# Reading a minibinder's interface with ribonuclease VapC

The target is VapC, a ribonuclease from a bacterial toxin–antitoxin system. The site considered here spans several of its helices and neighboring loops, and mixes nonpolar, polar and charged side chains.

Target sequence: MSYLLDTNVVSELRKSEARANPRVRSWVAARVPSDLYLSAITVLEIELGIARVARRDADHSERLQAWLDNELLDVFARRILPVDVSVVRFAARLHVPDPRPERDALIAATAAVNGLTVVTRNVRDFSGLGVAIVDPWGDTP

Starting sequence of the 80-residue minibinder: QKVDITLEEIEAGVRAALKKAGPDFRWILLFKAAVFAQKKKAKEQGINISDLPEKERSELQKKADEVYIKVRREALAAFQ

The predicted pose of the binder on its target:
Amino acid sequence: MSYLLDTNVVSELRKSEARANPRVRSWVAARVPSDLYLSAITVLEIELGIARVARRDADHSERLQAWLDNELLDVFARRILPVDVSVVRFAARLHVPDPRPERDALIAATAAVNGLTVVTRNVRDFSGLGVAIVDPWGDTP
Amino acid sequence: QKVDITLEEIEAGVRAALKKAGPDFRWILLFKAAVFAQKKKAKEQGINISDLPEKERSELQKKADEVYIKVRREALAAFQ
């Protein structure tokens, strides 16, 4: 089973193991690292967050940038999925009948085209888009 | 044309990284350490991992995954 991690999951996993939500930590611990993928859109969202922090707190922004460049991108180097023509064609259909936030549609489309399950705290953002969803914060026995 | 590395050698590298990081380790650090141990061994053997056939790269990935899972699960149990 292969998984596409949404930005909120990645942000939680940036925390130390002692600080991360225990349910999210346990979910990830049960996974094979090679089955975990990122969308290029998730990298975009992280870069946007770093840029916003830089306006308020340059030292924090530098630490986030170092984490992204030296940890996340290195580990996921071959498992960051692009937004190619197949993805955008799928994503365009998701805006009908009801428009969706653009980045969520692109992430859902990336998962659908590549046969991946979306892993997210925000299940509603992906509901009804025809993709499988896992909420690692969820209370599942 | 393959990297001659054992699971034990990868594990030693991962445990050294965990020891250095201490209680504030992050899950991604251990996997990165497993990959780094393989890259270091490959360099000692004159091998560029990027040049290996996909089968050999996949086998190295499986070894890294196996060691990471083992060490991380043990480390998480210690927080209980």

Every structure and binding outcome here is computed rather than measured. Each mutant is compared with the parent sequence, meaning the best design so far, and its substitutions are carried forward only if it ranks higher. Substitutions are always in the binder, and target residues are identified as such.

## D65->T

D65, on the binder's third helix, rests against target V32 and P33 and hydrogen-bonds to target S34. What is the predicted effect of D65->T on binding?

Result: Strongly negative. The mutant cannot be placed reliably on the target. Threonine can form hydrogen bonds, but its branched, uncharged side chain may not reproduce those of aspartate.

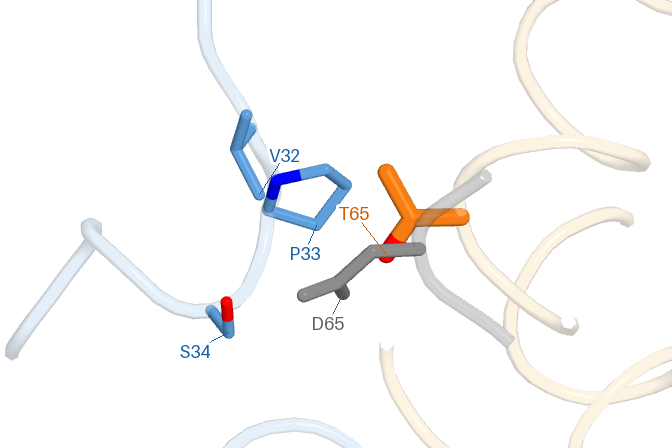
D65->T beside target V32, P33 and S34, with the old side chain gray, the new one orange and target residues blue. Throughout, dashed lines are the polar contacts of just the one model drawn; only those that persist from model to model count as bonds in the text.

## D24->Y + R72->Y + L76->D

Loop residue D24 grazes target S16. On helix 3, R72 forms a salt bridge with target E17, hydrogen-bonds to the backbone of target R25 and lies against target V28 and A29, while L76 meets target E17. Do these substitutions weaken or strengthen the predicted grip?

Result: They weaken it, and no dependable binding arrangement emerges. Losing the varied interactions of R72 is a plausible cause, though the three changes are not separated.

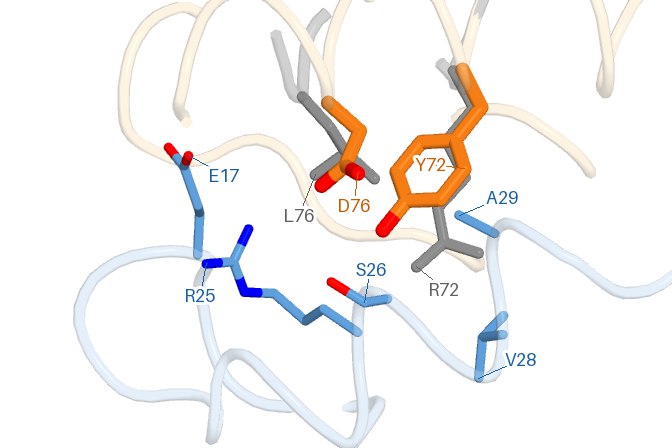
R72->Y and L76->D with target E17, R25, V28 and A29.

## R57->K + R73->H + F79->Y

Along helix 3, R57 lies near the similarly charged target R78, R73 hydrogen-bonds to the backbone of target A29, and F79 touches target A18. Is predicted binding lower or higher after these substitutions?

Result: Neither; essentially the same. K57 leans on target R78, while H73 and Y79 make no lasting contact. The lost contacts may be minor, or the changes may offset one another.

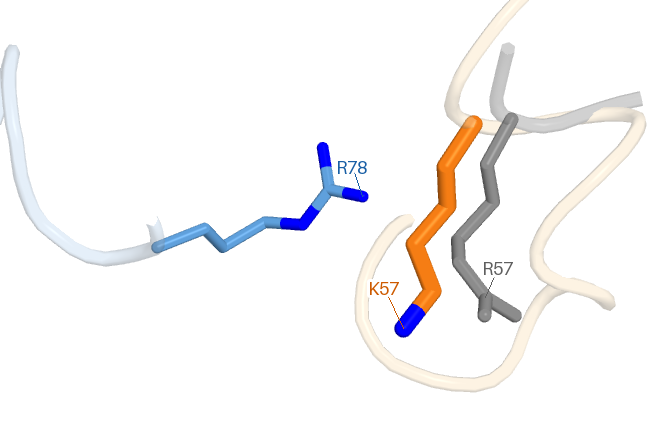
R57->K next to target R78.

## F25->Q

Loop residue F25 lies against target E17, and their backbones share a hydrogen bond. What is the predicted effect of F25->Q?

Result: Negative. Q25 keeps both interactions and adds a hydrogen bond to target E17, and binder K32 gains a salt bridge with target D74. However, binder W27 loses its backbone hydrogen bond to target E17, and binder I28 leaves target L72. The new polar contacts may come at the expense of how neighboring residues sit.

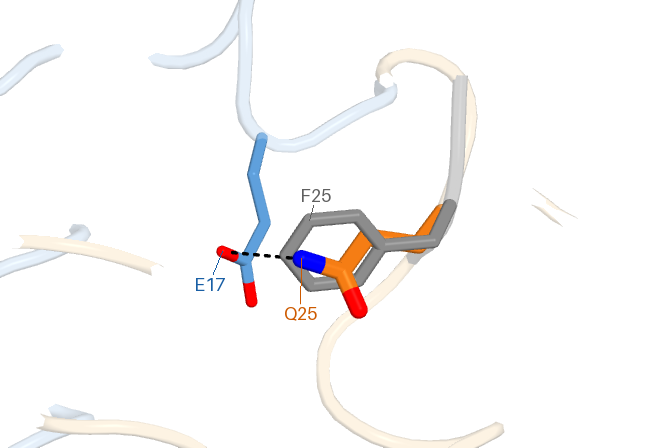
F25->Q beside target E17.

## F25->V

The same phenylalanine beside target E17 now becomes a small nonpolar residue. Does F25->V weaken or strengthen the modelled grip?

Result: Neither, the grip is essentially unchanged. V25 keeps only the backbone hydrogen bond. Binder L29 and L76 gain contacts with target E71 and A29 respectively, while binder W27 and I28 lose theirs with target F76 and E71. Since valine is tolerated and glutamine is not, nonpolar character may matter more here than a ring.

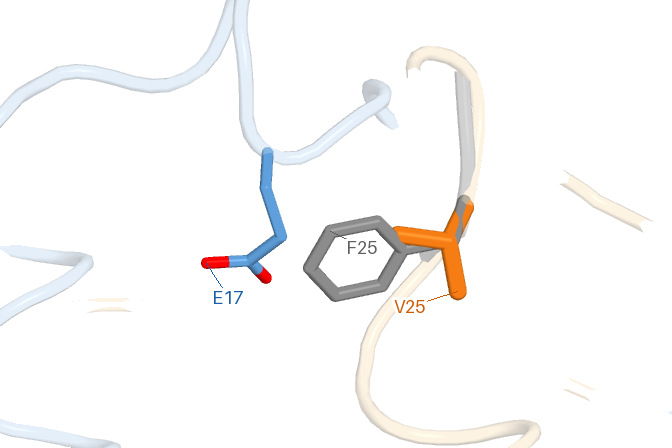
F25->V beside target E17.

## E54->L

E54, on helix 3, only brushes target R78. Is computed binding lower or higher after E54->L?

Result: Neither; about the same. L54 finds no consistent partner, and the glutamate was probably too peripheral for its charge to contribute much.

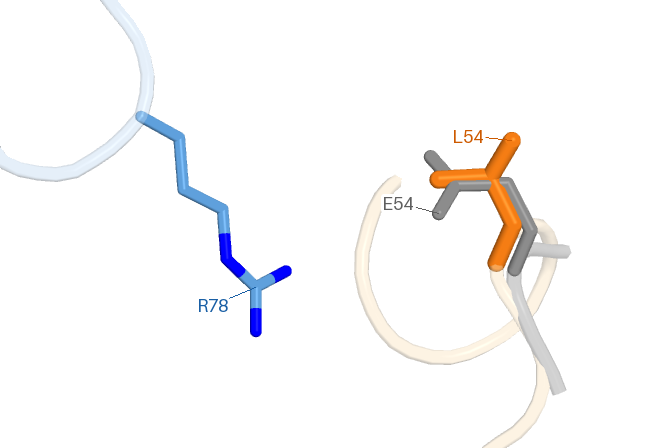
E54->L near target R78.

## R73->K

R73, on helix 3, donates a hydrogen bond to the backbone of target A29. What is the expected effect of R73->K alone?

Result: Neutral. K73 has no persistent contact with the target, and binder I28 slips off target L72. The hydrogen bond appears dispensable, perhaps because water can replace it.

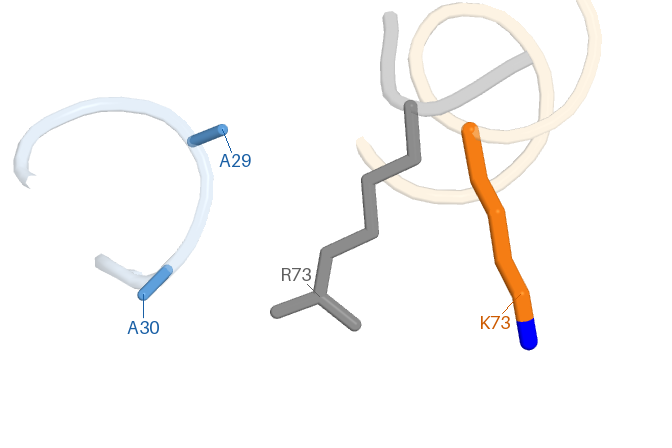
R73->K with target A29 and A30.

## D24->T + I28->R + I69->V

D24 skims target S16. I28, on helix 2, nestles against target E71, L72 and V75, and I69, on helix 3, against target V32 and P33. Do these substitutions weaken or strengthen the predicted grip?

Result: They weaken it greatly, leaving the binder's placement uncertain. A long, charged arginine in the largely nonpolar setting of I28 is a likely problem, although the other changes may contribute.

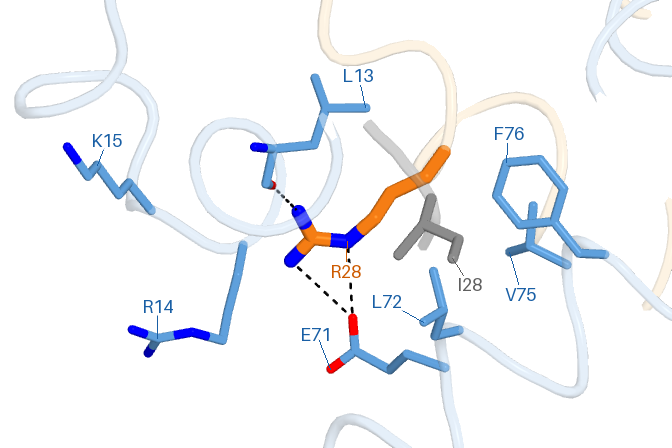
I28->R among target L13, E71, L72, V75 and F76.

## D65->F

Here an aromatic ring replaces the aspartate that touches target V32 and P33 and bonds to target S34. Is predicted binding lower or higher after D65->F?

Result: Much lower, with no trustworthy model of the complex. Phenylalanine is bulky and its side chain cannot make that hydrogen bond. As the small threonine also fares badly, aspartate's particular chemistry probably matters beyond size.

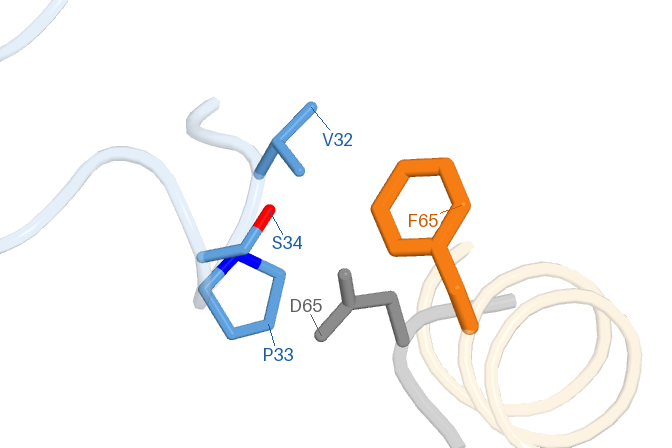
D65->F with target V32, P33 and S34.

## W27->V + F31->E + Q61->P

On helix 2, W27 fits against target L13, V28, L36 and F76, with a backbone hydrogen bond to target E17, and F31 meets target P33 and V75. On helix 3, Q61 touches and hydrogen-bonds to target S34. What is the computed effect of replacing all three?

Result: Strongly negative. The prediction settles on no reliable complex. Each change could hurt: valine covers less nonpolar surface, glutamate brings charge to it, and proline tends to break helices.

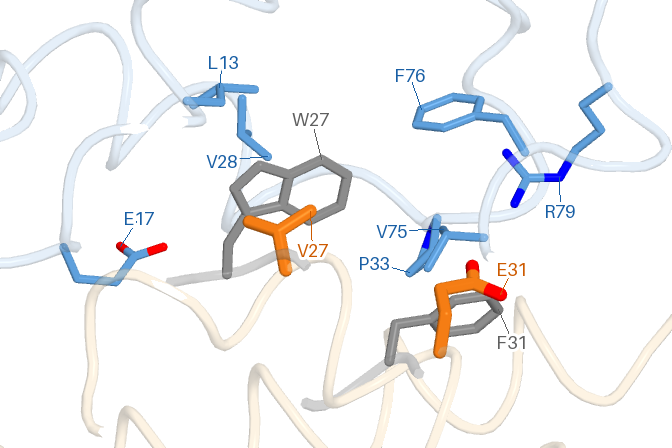
W27->V and F31->E, laid onto the parent's pose, with target L13, V28, P33, V75 and F76.

## F79->M

F79, near the end of helix 3, rests on target A18. Does F79->M weaken or strengthen the predicted grip?

Result: It strengthens it, and this mutant becomes the parent sequence. M79 still touches target A18. A flexible side chain may fit this loop more easily, but the contacts alone do not explain the gain.

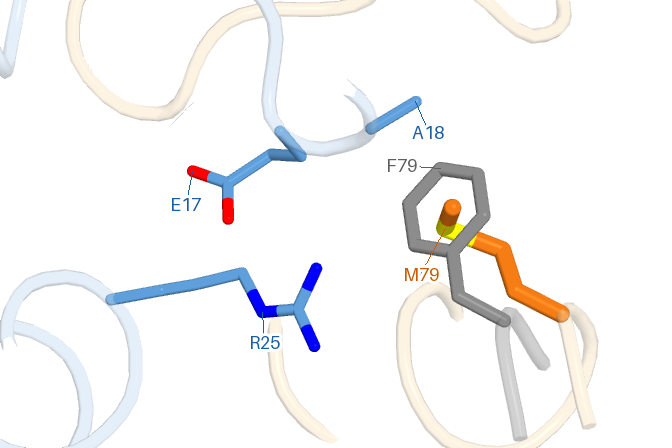
F79->M with target E17, A18 and R25.

## D24->E + L29->K + L76->I

In the new parent, D24 lightly touches target S16, L29 on helix 2 meets target E71, and L76 lies against target E17 and R25. Is modelled binding lower or higher after these substitutions?

Result: Lower. E24 hydrogen-bonds to target S16 and forms a salt bridge with target R19, and K29 forms one with target E71. Yet I76 hardly reaches the target, and binder K32 loses target V75. Salt bridges carry a cost in displaced water, so they may not repay the lost packing.

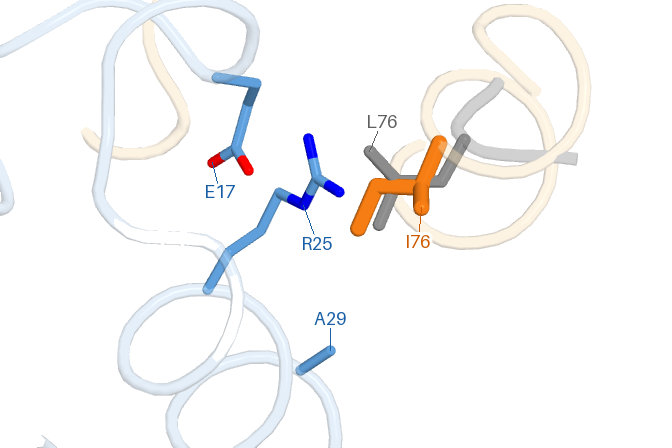
L76->I with target E17, R25 and A29.

## F31->D + D65->A + L76->F

F31 covers target P33 and V75, D65 meets target V32, P33 and S34, and L76 touches target E17 and R25. What is the predicted effect of these substitutions together?

Result: Strongly negative, and the binder has no well-defined position. Removing D65 could suffice, judging by its single mutants, and a charge at position 31 may add to the damage.

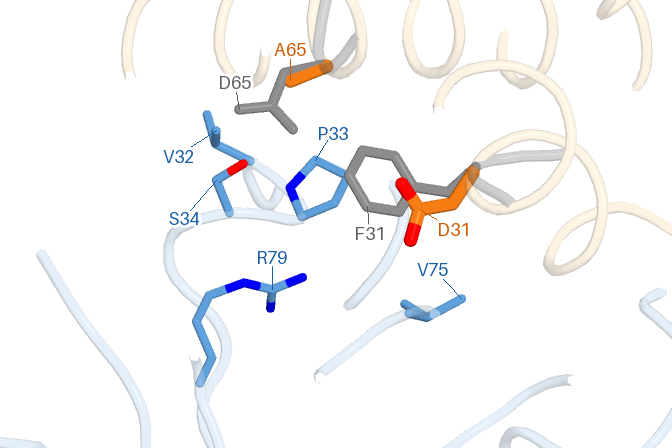
F31->D and D65->A, laid onto the parent's pose, with target V32, P33, S34 and V75.

## R26->S + W27->F + F36->D

Loop residue R26 lies along target R14 and K15 and forms a salt bridge with target E71. W27 now contacts target L13, V28 and L36, while F36, also on helix 2, has no regular partner. Do these substitutions weaken or strengthen the computed grip?

Result: They strengthen it, and all three enter the parent sequence. F27 touches target L13, V28, P33 and F76 and keeps the backbone hydrogen bond to target E17. S26 only skims the target, and D36 sits near the similarly charged target D74. Binder K32 gains target E71 as binder I28 loses target L72. The smaller ring may suit this nonpolar patch, or removing arginine may ease repulsion from target R14 and K15, but no single change can be credited.

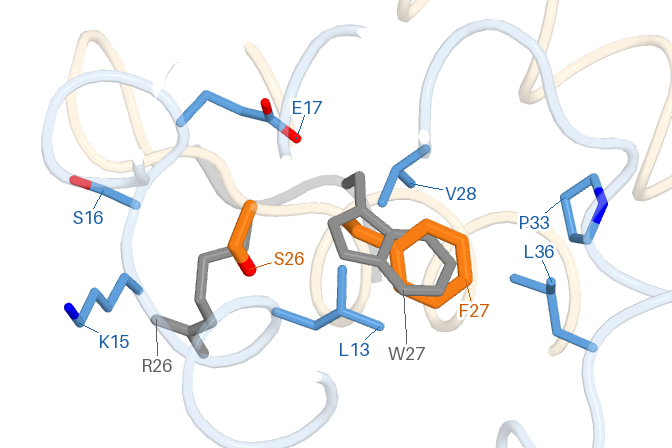
W27->F and R26->S with target L13, K15, E17, V28 and P33.

## F31->M

F31 reaches from helix 2 to target P33 and V75. Is predicted binding lower or higher after F31->M?

Result: Higher, so M31 is carried forward. It keeps both partners. Methionine stays nonpolar, unlike the acidic residues tried here, and its flexibility may allow a closer fit.

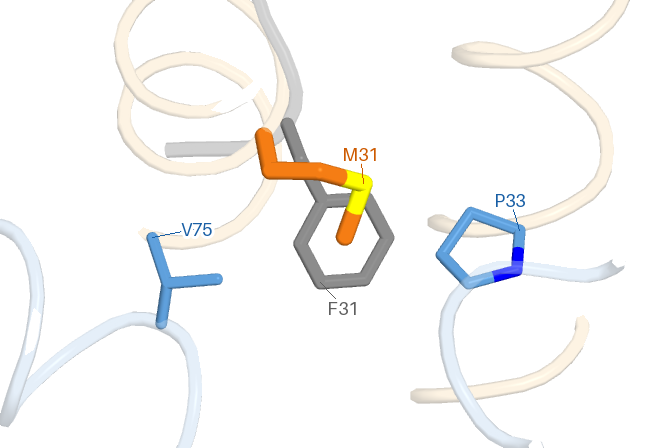
F31->M with target P33 and V75.

## D65->T in the updated parent

D65 now lies against target V32, P33 and S34, hydrogen-bonding to both the backbone and side chain of that serine. What is the predicted effect of D65->T in this setting?

Result: Strongly negative. This time the contacts can be read: T65 still touches target V32 and P33 but loses every interaction with target S34. This supports the inference that the serine hydrogen bonds make aspartate valuable.

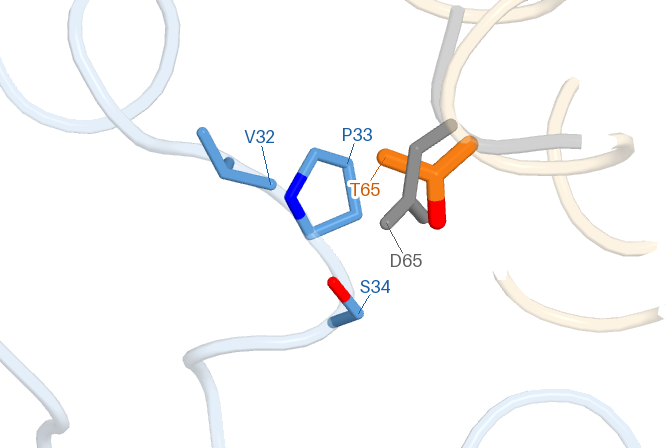
D65->T with target V32, P33 and S34.

## L76->D

L76, on helix 3, leans against target E17. Does L76->D alone weaken or strengthen the expected grip?

Result: Neither, it is essentially unchanged. D76 just grazes target A29, and binder K32 gains contact with target N70. This tolerance suggests that the loss with D24->Y + R72->Y + L76->D comes from the other substitutions, although the parent differs.

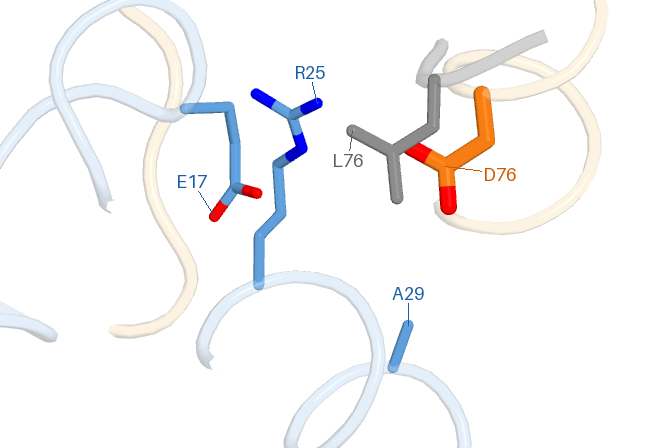
L76->D with target E17, R25 and A29.

## Y68->I

Y68, on helix 3, sits against target P33. Is computed binding lower or higher after Y68->I?

Result: Higher, and I68 joins the parent sequence. It still touches target P33. Binder M31 gains target F76, and binder S50 gains a backbone hydrogen bond to target R78. Meanwhile, binder F27 loses target F76, and binder I28 loses target E71 and V75. The smaller side chain may let the helices settle differently on the site.

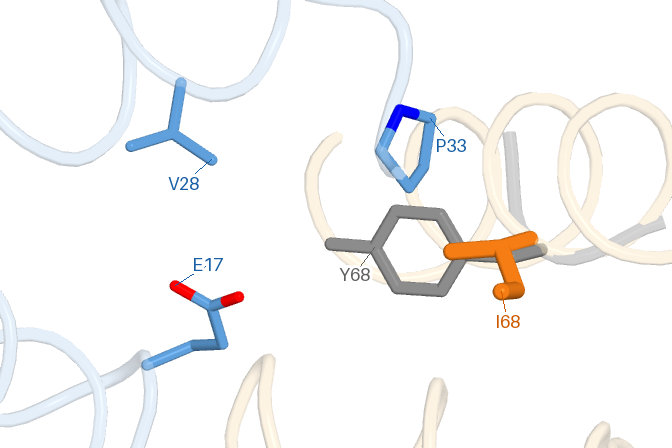
Y68->I with target E17, V28 and P33.

## K39->Y

K39, on helix 2, forms a salt bridge with target D74. What is the predicted effect of K39->Y?

Result: Neutral, so K39 stays. Y39 makes no sustained contact, and the bond between binder S50 and target R78 disappears. Neither interaction seems essential.

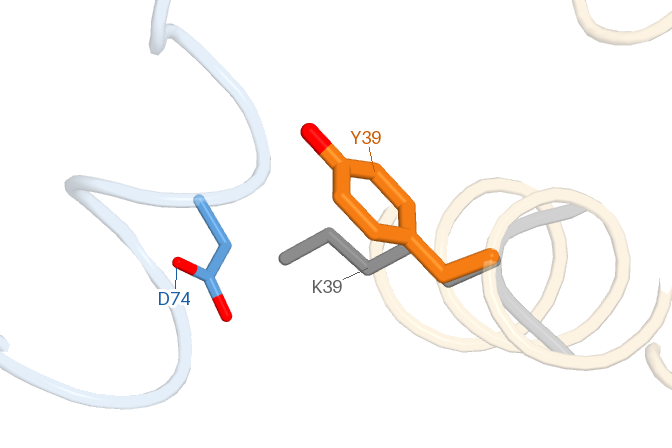
K39->Y near target D74.

## The final design and what this target favors

The best design carries R26->S + W27->F + F31->M + F36->D + Y68->I + F79->M. It ranks far above the start in predicted binding, and its interface is modelled with confidence.

Final sequence: QKVDITLEEIEAGVRAALKKAGPDFSFILLMKAAVDAQKKKAKEQGINISDLPEKERSELQKKADEVIIKVRREALAAMQ

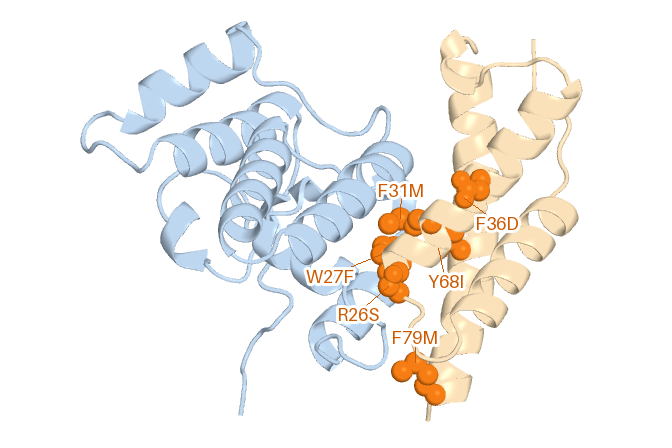
The final complex, with the target pale blue, the binder pale orange and side chains that differ from the start as orange spheres.

The predictions most clearly favor aspartate at binder position 65, hydrogen-bonded to target S34. Nearby they favor nonpolar side chains around target P33, with methionine at 31 and isoleucine at 68 each outranking an aromatic residue. Methionine is also preferred at 79, beside target A18.

The best design also places F27 against target L13, V28, P33 and L36, I28 against target L13, and R72 in a salt bridge with target E17. An aromatic, an aliphatic and a positive side chain therefore seem suitable at these positions, though the evidence comes only from combined substitutions. Position 25 does better with phenylalanine or valine than with glutamine, while positions 39, 54, 73 and 76 tolerate the single substitutions tried.

The predictions argue against replacing D65 and, less directly, against charge at 28 or 31, a small residue at 27 or proline at 61. They favor preserving the nonpolar fit and the bonds to target S34 over adding polar contacts around the edge.